The starting design is a minibinder of 82 residues, set against an N-acetyltransferase from Actinomycetes. All structures and outcomes here come from computation, and none has been measured.

Target sequence: MIATTRTEPWAEGDLELLRRLNAPEMTAHLGGPETEDRLVDRHRRYLAPGAGRMFRVEVDGVPAGSVGYWARSWRGEPVWEVGWGVLPEFQGRGVATAAARAAVGFARAAGERRWARAFPSVDHPASNAVCRRAGFTFLGEVDFEYPPGCPIRCNDWGVEL

Starting design: MKSIDEIVEEVVKKLKEKGYKPLDDPPFGRKANKVPPHIKVNEDGTVQLWNPRIGASTYPLELVKEVAKELGLDLEEVIKRQ

Computed backbone of the complex, before any changes:
């Protein structure tokens, strides 16, 4: 039996998944876990996003991670930015690659922007490998800010929609 | 006098109610929760609005001005106060 990765719209019941994605080991490169109040705020934003959409990732019906696309203006061009997170017990199984591909498909269906982009840090090999496996084209190394005011070196990966 | 936090919330809520889509609405990083609520006018004529409850979003200046006027806010004074 082949495990099936699914993406479903983020829903009211997904706060617990968000808590699991907030574990110290999942968030060390992001400045550590958020407080419970901030997670509730993030959950509410995921339920009612501005221009993009957020999704629960499931493996055989079990919550395994998150994926989404959102609006970004990059060097004067509107793009869809894609990002994901996969719980440790589901890592190394192609789940993030499947989720990224699905998000590109959703961004394409949403329309209005010519590119899906991802900007993993240059020093995060796993995220860069996901981009490569999901069919993104490497477009160069760039200076990025995440969060605003915090410079970081990233790779620019793109899919023309 | 309304706090910057409250003003950001009211402005973004009104922008969304009017059906305006943000130019940028990335997930704000966890370190950004230490960044105070703010309204920042960028050199390219866009405005970033941030508080930890609603997240970050960026809109064209003209839309933010429209909404601020409807809410009875003096946008220039609010920005100077920061």
């Amino acid at each position: 039996m082949i495990a099936t990765t699914r993406t479903e719209p983020w829903a009211e019941g997904d706060l617990e998944l968000l808590r699991r994605l907030n574990a110290p080991e999942m968030t060390a490169h992001l400045g550590g876990p958020e407080t419970e109040d901030r997670l509730v705020d993030r959950h509410r934003r995921y339920l009612a996003p501005g221009a993009g959409r957020m999704f629960r990732v499931e493996v055989d019906g079990v919550p395994a991670g998150s994926v989404g696309y959102w609006a970004r203006s990059w060097r004067g061009e509107p793009v869809w930015e894609v990002g994901w997170g996969v719980l440790p017990e589901f890592q190394g199984r192609g789940v993030a690659t499947a989720a990224a591909r699905a998000a590109v498909g959703f961004a394409r269906a949403a329309g209005e922007r010519r590119w899906a982009r991802a900007f993993p840090s240059v020093d995060h090999p796993a995220s860069n490998a996901v981009c490569r496996r999901a069919g993104f084209t490497f477009l160069g190394e760039v200076d990025f800010e995440y969060p605003p005011g915090c410079p970081i070196r990233c790779n620019d990966w793109g899919v023309e929609l | 006098m309304k706090s910057i936090d409250e003003i950001v919330e009211e402005v973004v809520k009104k922008l969304k109610e009017k059906g305006y889509k943000p130019l940028d609405d990335p997930p704000f990083g966890r370190k950004a929760n230490k960044v105070p609520p703010h309204i920042k006018v960028n050199e390219d004529g866009t405005v970033q609005l941030w508080n930890p409850r609603i997240g970050a979003s960026t809109y064209p200046l003209e839309l933010v001005k429209e909404v601020a006027k409807e809410l009875g806010l003096d946008l220039e004074e609010v920005i100077k106060r920061q």

The binder's first strand lies along the target's strand at A71 to S73, held by hydrogen bonds from binder D24 and D25. In the following loop, binder P27 rests on target W70, F28 meets target P148, and R30 forms a salt bridge with target E34. Binder N33 and P52 touch the target helix at R38. Each design is compared with the incumbent, the best so far, and every swap is in the binder.

Problem: What does K31N do in the binder's loop?

Solution: It is predicted to boost binding, and it becomes the incumbent. The lysine lay against target G31 and P147, whereas the shorter, neutral asparagine only grazes Y146. The pose shifts, and binder L23 gains a backbone hydrogen bond with target S73, as does P27 with target R45. The benefit probably comes from this reseating.

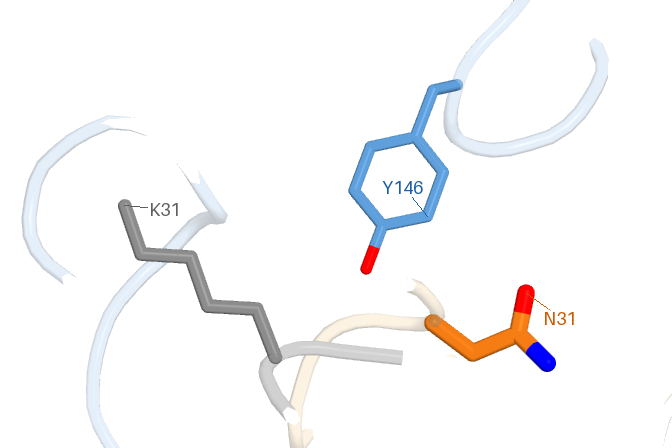
K31N near target Y146, with the old binder laid onto the new pose, the old side chain gray, the new one orange and target residues blue. In every panel, a dashed line is a polar contact in that particular model; a bond that most other predictions lack is treated as absent in the text.

Problem: How does D25S fare in the first strand?

Solution: Predicted affinity is lower. Serine keeps the backbone pairing with target A71 but loses the aspartate's side-chain hydrogen bonds to the backbone of A51 and A71, perhaps for lack of reach.

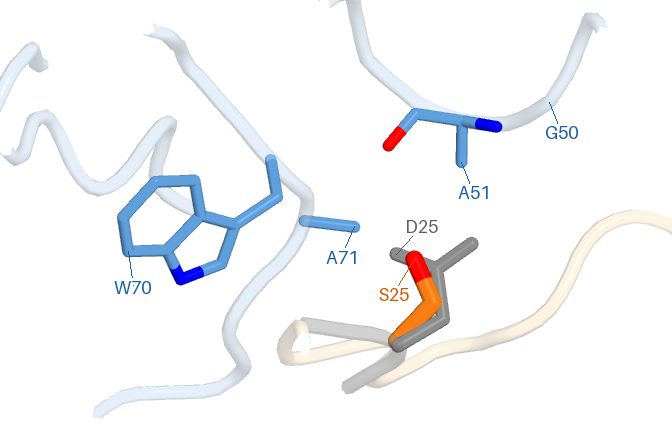
D25S with target G50, A51, W70 and A71.

Problem: What follows from D24L+G29K?

Solution: The design is predicted to bind far worse. Binder D24 touched target R72 and hydrogen-bonded to S73. In a shifted pose, the leucine sits among target Y46, M54 and W70, and the strand pairing with S73 and A71 is gone. The lysine, like the glycine, makes little contact. Neither swap can be blamed alone.

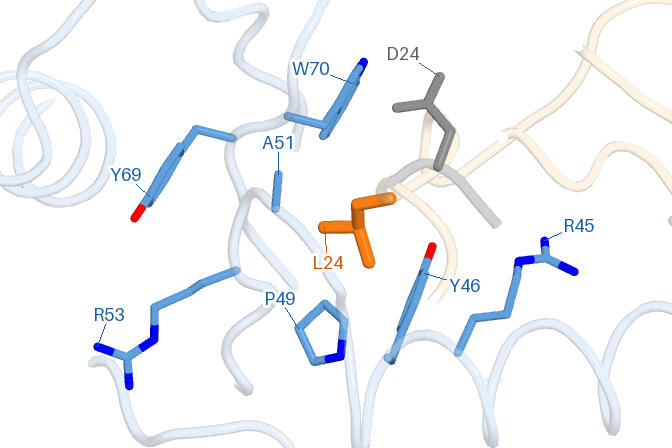
D24L near target Y46, A51 and W70, with the old binder laid onto the new pose.

Problem: What about an aromatic ring, D25F?

Solution: Predicted affinity decreases. The ring touches target G50 and the backbone still pairs with A71, but the aspartate's side-chain hydrogen bonds vanish, as they did with serine. That shared loss may explain both results.

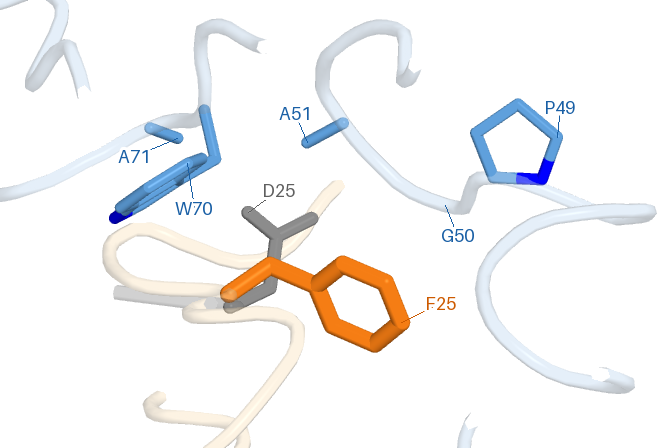
D25F with target G50, A51 and A71.

Problem: How does N33R+R53F compare?

Solution: The pair is predicted to diminish binding sharply. Binder N33 hydrogen-bonded to the backbone of target P33 and T35, and binder R53 lay against target D41. The variant cannot be placed reliably, so its contacts are unknown and the swaps' effects cannot be separated.

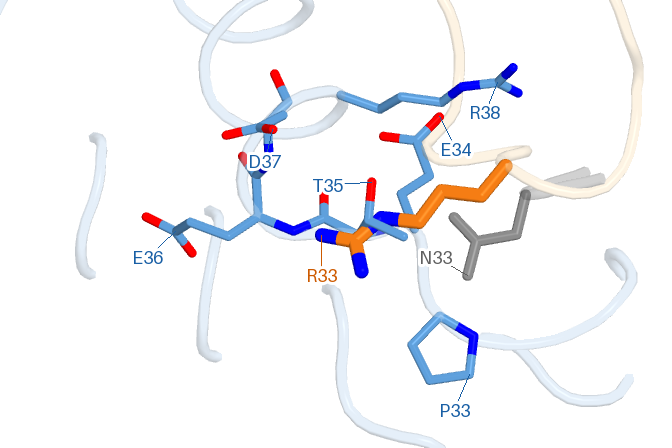
N33R near target P33, E34 and T35, with the variant laid onto the earlier design's pose.

Problem: What is the effect of D24W?

Solution: Predicted affinity is about the same, and the incumbent stays. Tryptophan keeps contact with target R72 and gives up the hydrogen bond to S73, while reaching Y146 and hydrogen-bonding to E81. The gains and the loss appear to cancel.

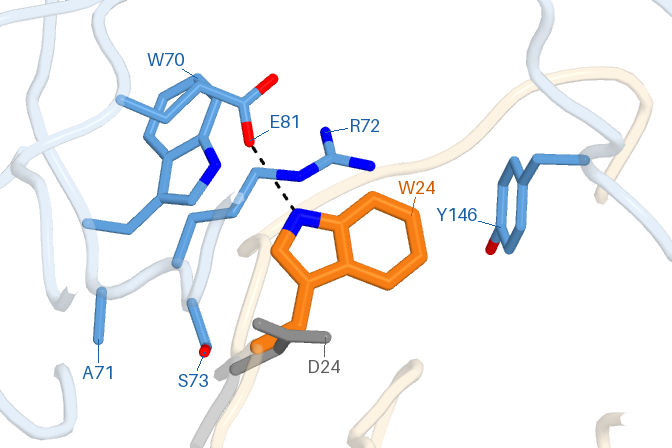
D24W with target R72, S73, E81 and Y146.

Problem: What happens with G29V in the loop?

Solution: Predicted affinity is higher, so the valine joins N31 in the incumbent. Glycine only skimmed target E34 and Y146, while valine settles against P147. A small hydrophobic side chain suits a proline ring, and it may also stiffen the loop.

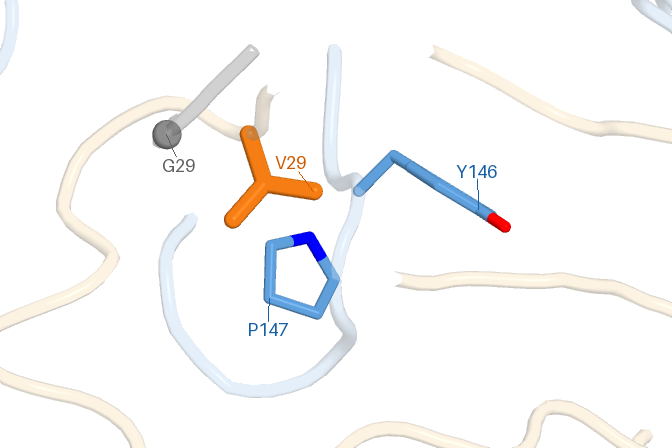
G29V with target Y146 and P147, the old binder laid onto the new pose.

Problem: What do two added charges, P26D+H38R, bring?

Solution: This design is predicted to bind better, and both swaps are kept. Binder P26 touched target Y146. The aspartate lies on W70 and forms a salt bridge with R72, despite the like charge of E81 nearby. Binder H38 hardly reached target P147 and P148, but the arginine pairs with E145. Both charges find partners, though neither can take sole credit. Binder D25 loses its side-chain hydrogen bonds, so these seem dispensable in this arrangement.

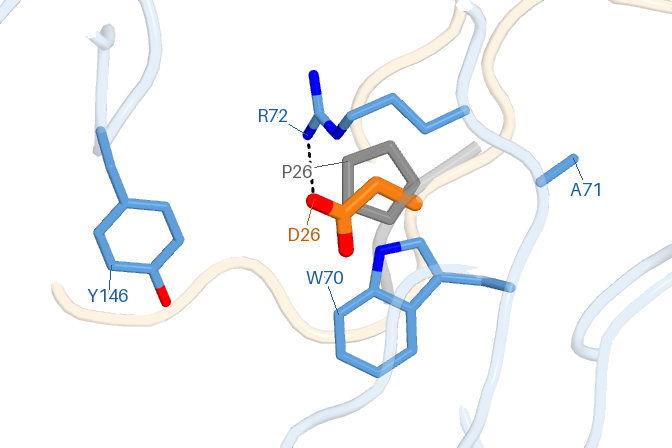
P26D with target W70, R72 and Y146.

Problem: How does G55D fare in the fourth strand?

Solution: Predicted affinity is much lower. Glycine scarcely touched target R45, and aspartate forms a salt bridge with it. However, binder P27 leaves target P49, and R30 loses contact with target R42 and a hydrogen bond to Y146. The new charge pair may come at the cost of the loop's fit.

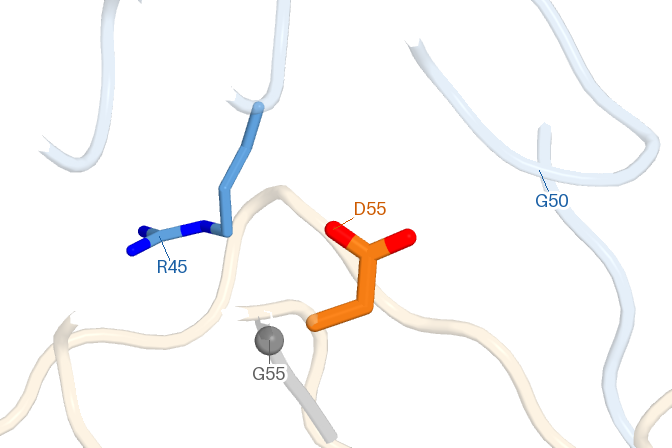
G55D with target R45 and G50.

Problem: What comes of D24A+P52Q?

Solution: Predicted affinity decreases steeply. Alanine still touches target R72 but has no side-chain hydrogen bond to offer S73. Glutamine keeps the proline's contacts with target R38, D41 and R45 and adds a hydrogen bond to the R38 backbone. Elsewhere, the binder's L23 bond to target S73 and D26 bridge to target R72 are lost. This design cannot show which swap is responsible.

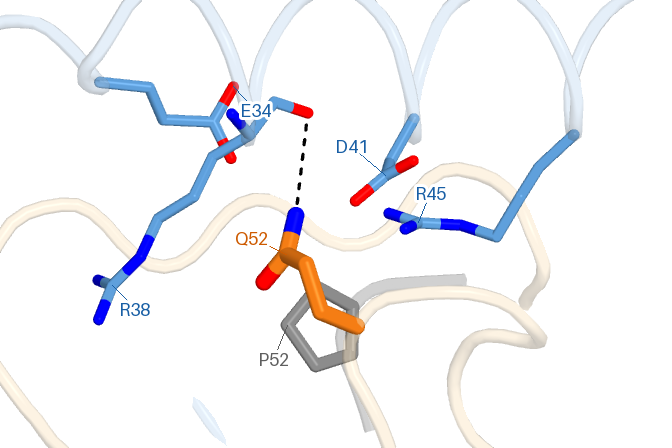
P52Q with target R38, D41 and R45.

Problem: What does D24A do alone?

Solution: It is predicted to bind far worse. The hydrogen bond to target S73 disappears, binder D26 loses its bridge to target R72, and P27 leaves target M54 and W70. The aspartate seems to help position the residues that follow it.

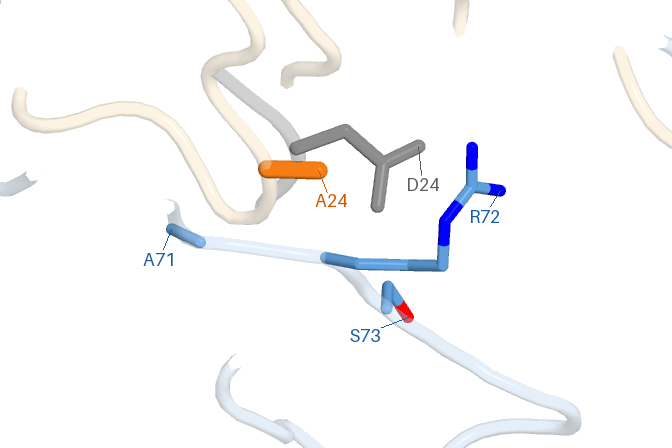
D24A with target A71, R72 and S73.

Problem: And P52Q alone?

Solution: This swap is predicted to diminish binding greatly. Glutamine still meets target R38, but this time loses the contact with D41 and the backbone hydrogen bond to R45. Since those survived in the double swap, a reason fitting both designs may be the loss of proline's rigidity.

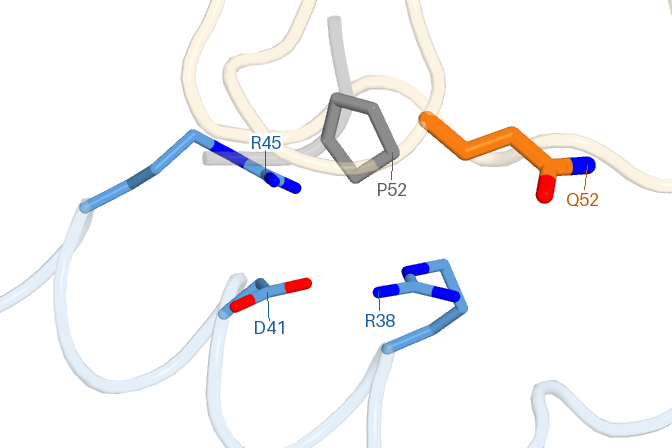
P52Q with target R38, D41 and R45.

Problem: How does D24H compare?

Solution: Predicted affinity is far lower. Histidine touches and hydrogen-bonds to target R72, but the bond to S73 and binder D26's salt bridge both go. Like alanine, it lacks the extra contacts with target E81 and Y146 that may have compensated tryptophan in an earlier incumbent.

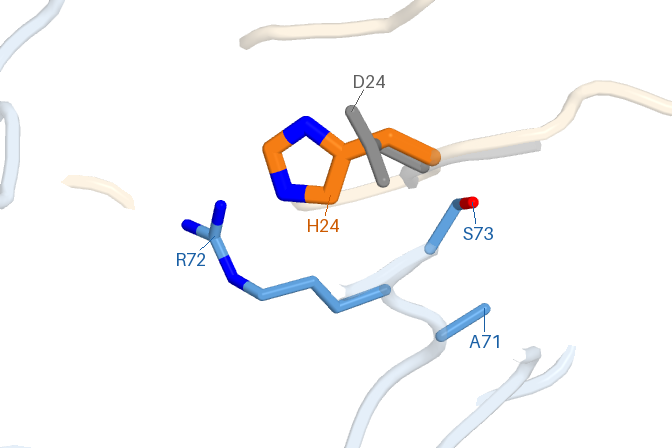
D24H with target R72 and S73.

Problem: What does exchanging isomers, I54L, do?

Solution: Predicted affinity decreases. Either side chain only brushes target R45, so the local contacts do not explain the result. Farther away, binder D26 loses its bridge to target R72. Isoleucine generally suits strands better than leucine, so the effect may pass through the binder's fold.

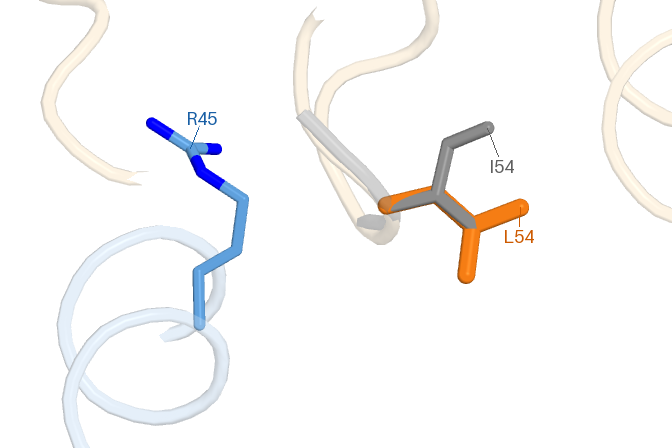
I54L with target R45.

Problem: What is the result of L23F in the first strand?

Solution: The design is predicted to bind much worse. The leucine's backbone paired with target S73, whereas phenylalanine loses that bond and hardly contacts R72, S73 or R113. Binder F28 also leaves target G83 and W84. The bulkier ring may unseat the strand and the loop beyond it.

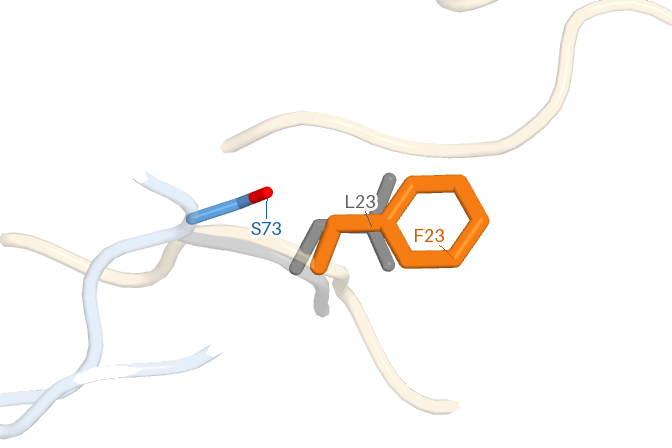
L23F with target S73.

The best design overall is P26D+G29V+K31N+H38R. Its predicted affinity is far higher than the start's, and its interface is modelled with confidence.

Final design: MKSIDEIVEEVVKKLKEKGYKPLDDDPFVRNANKVPPRIKVNEDGTVQLWNPRIGASTYPLELVKEVAKELGLDLEEVIKRQ

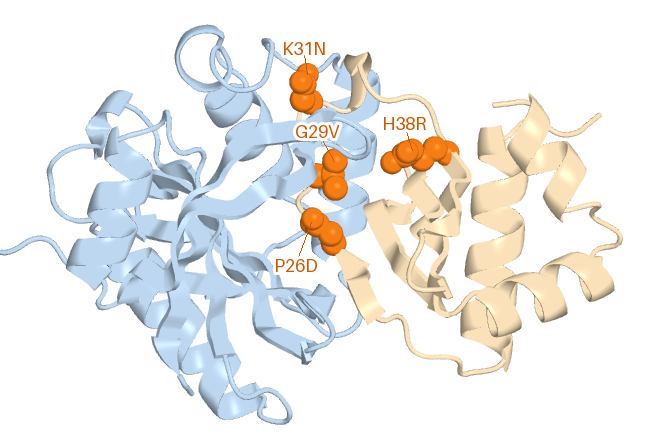
The whole final complex, with the target pale blue, the binder pale orange and the side chains that differ from the start as orange spheres.

Against this target, the predictions favor a binder strand paired with target A71 and S73, with leucine at binder position 23 and aspartate at 24 and 25. In the loop that follows, they favor hydrophobic side chains: binder P27 and F28 cover the surface around target M54 and W70, and V29 now meets target P148. Small polar residues, binder N31 and N33, hydrogen-bond to the target's loop from L30 to T35, while binder P52 rests on the helix at target R38 and D41. Complementary charges, binder D26 for target R72 and binder R38 for target E145, are favored as a pair.

The predictions argue against phenylalanine at binder position 23, alanine or histidine at 24, serine or phenylalanine at 25, and glutamine at 52. They also favor leaving binder I54 and G55 alone, since even a new salt bridge is not predicted to help when the loop loses its existing contacts.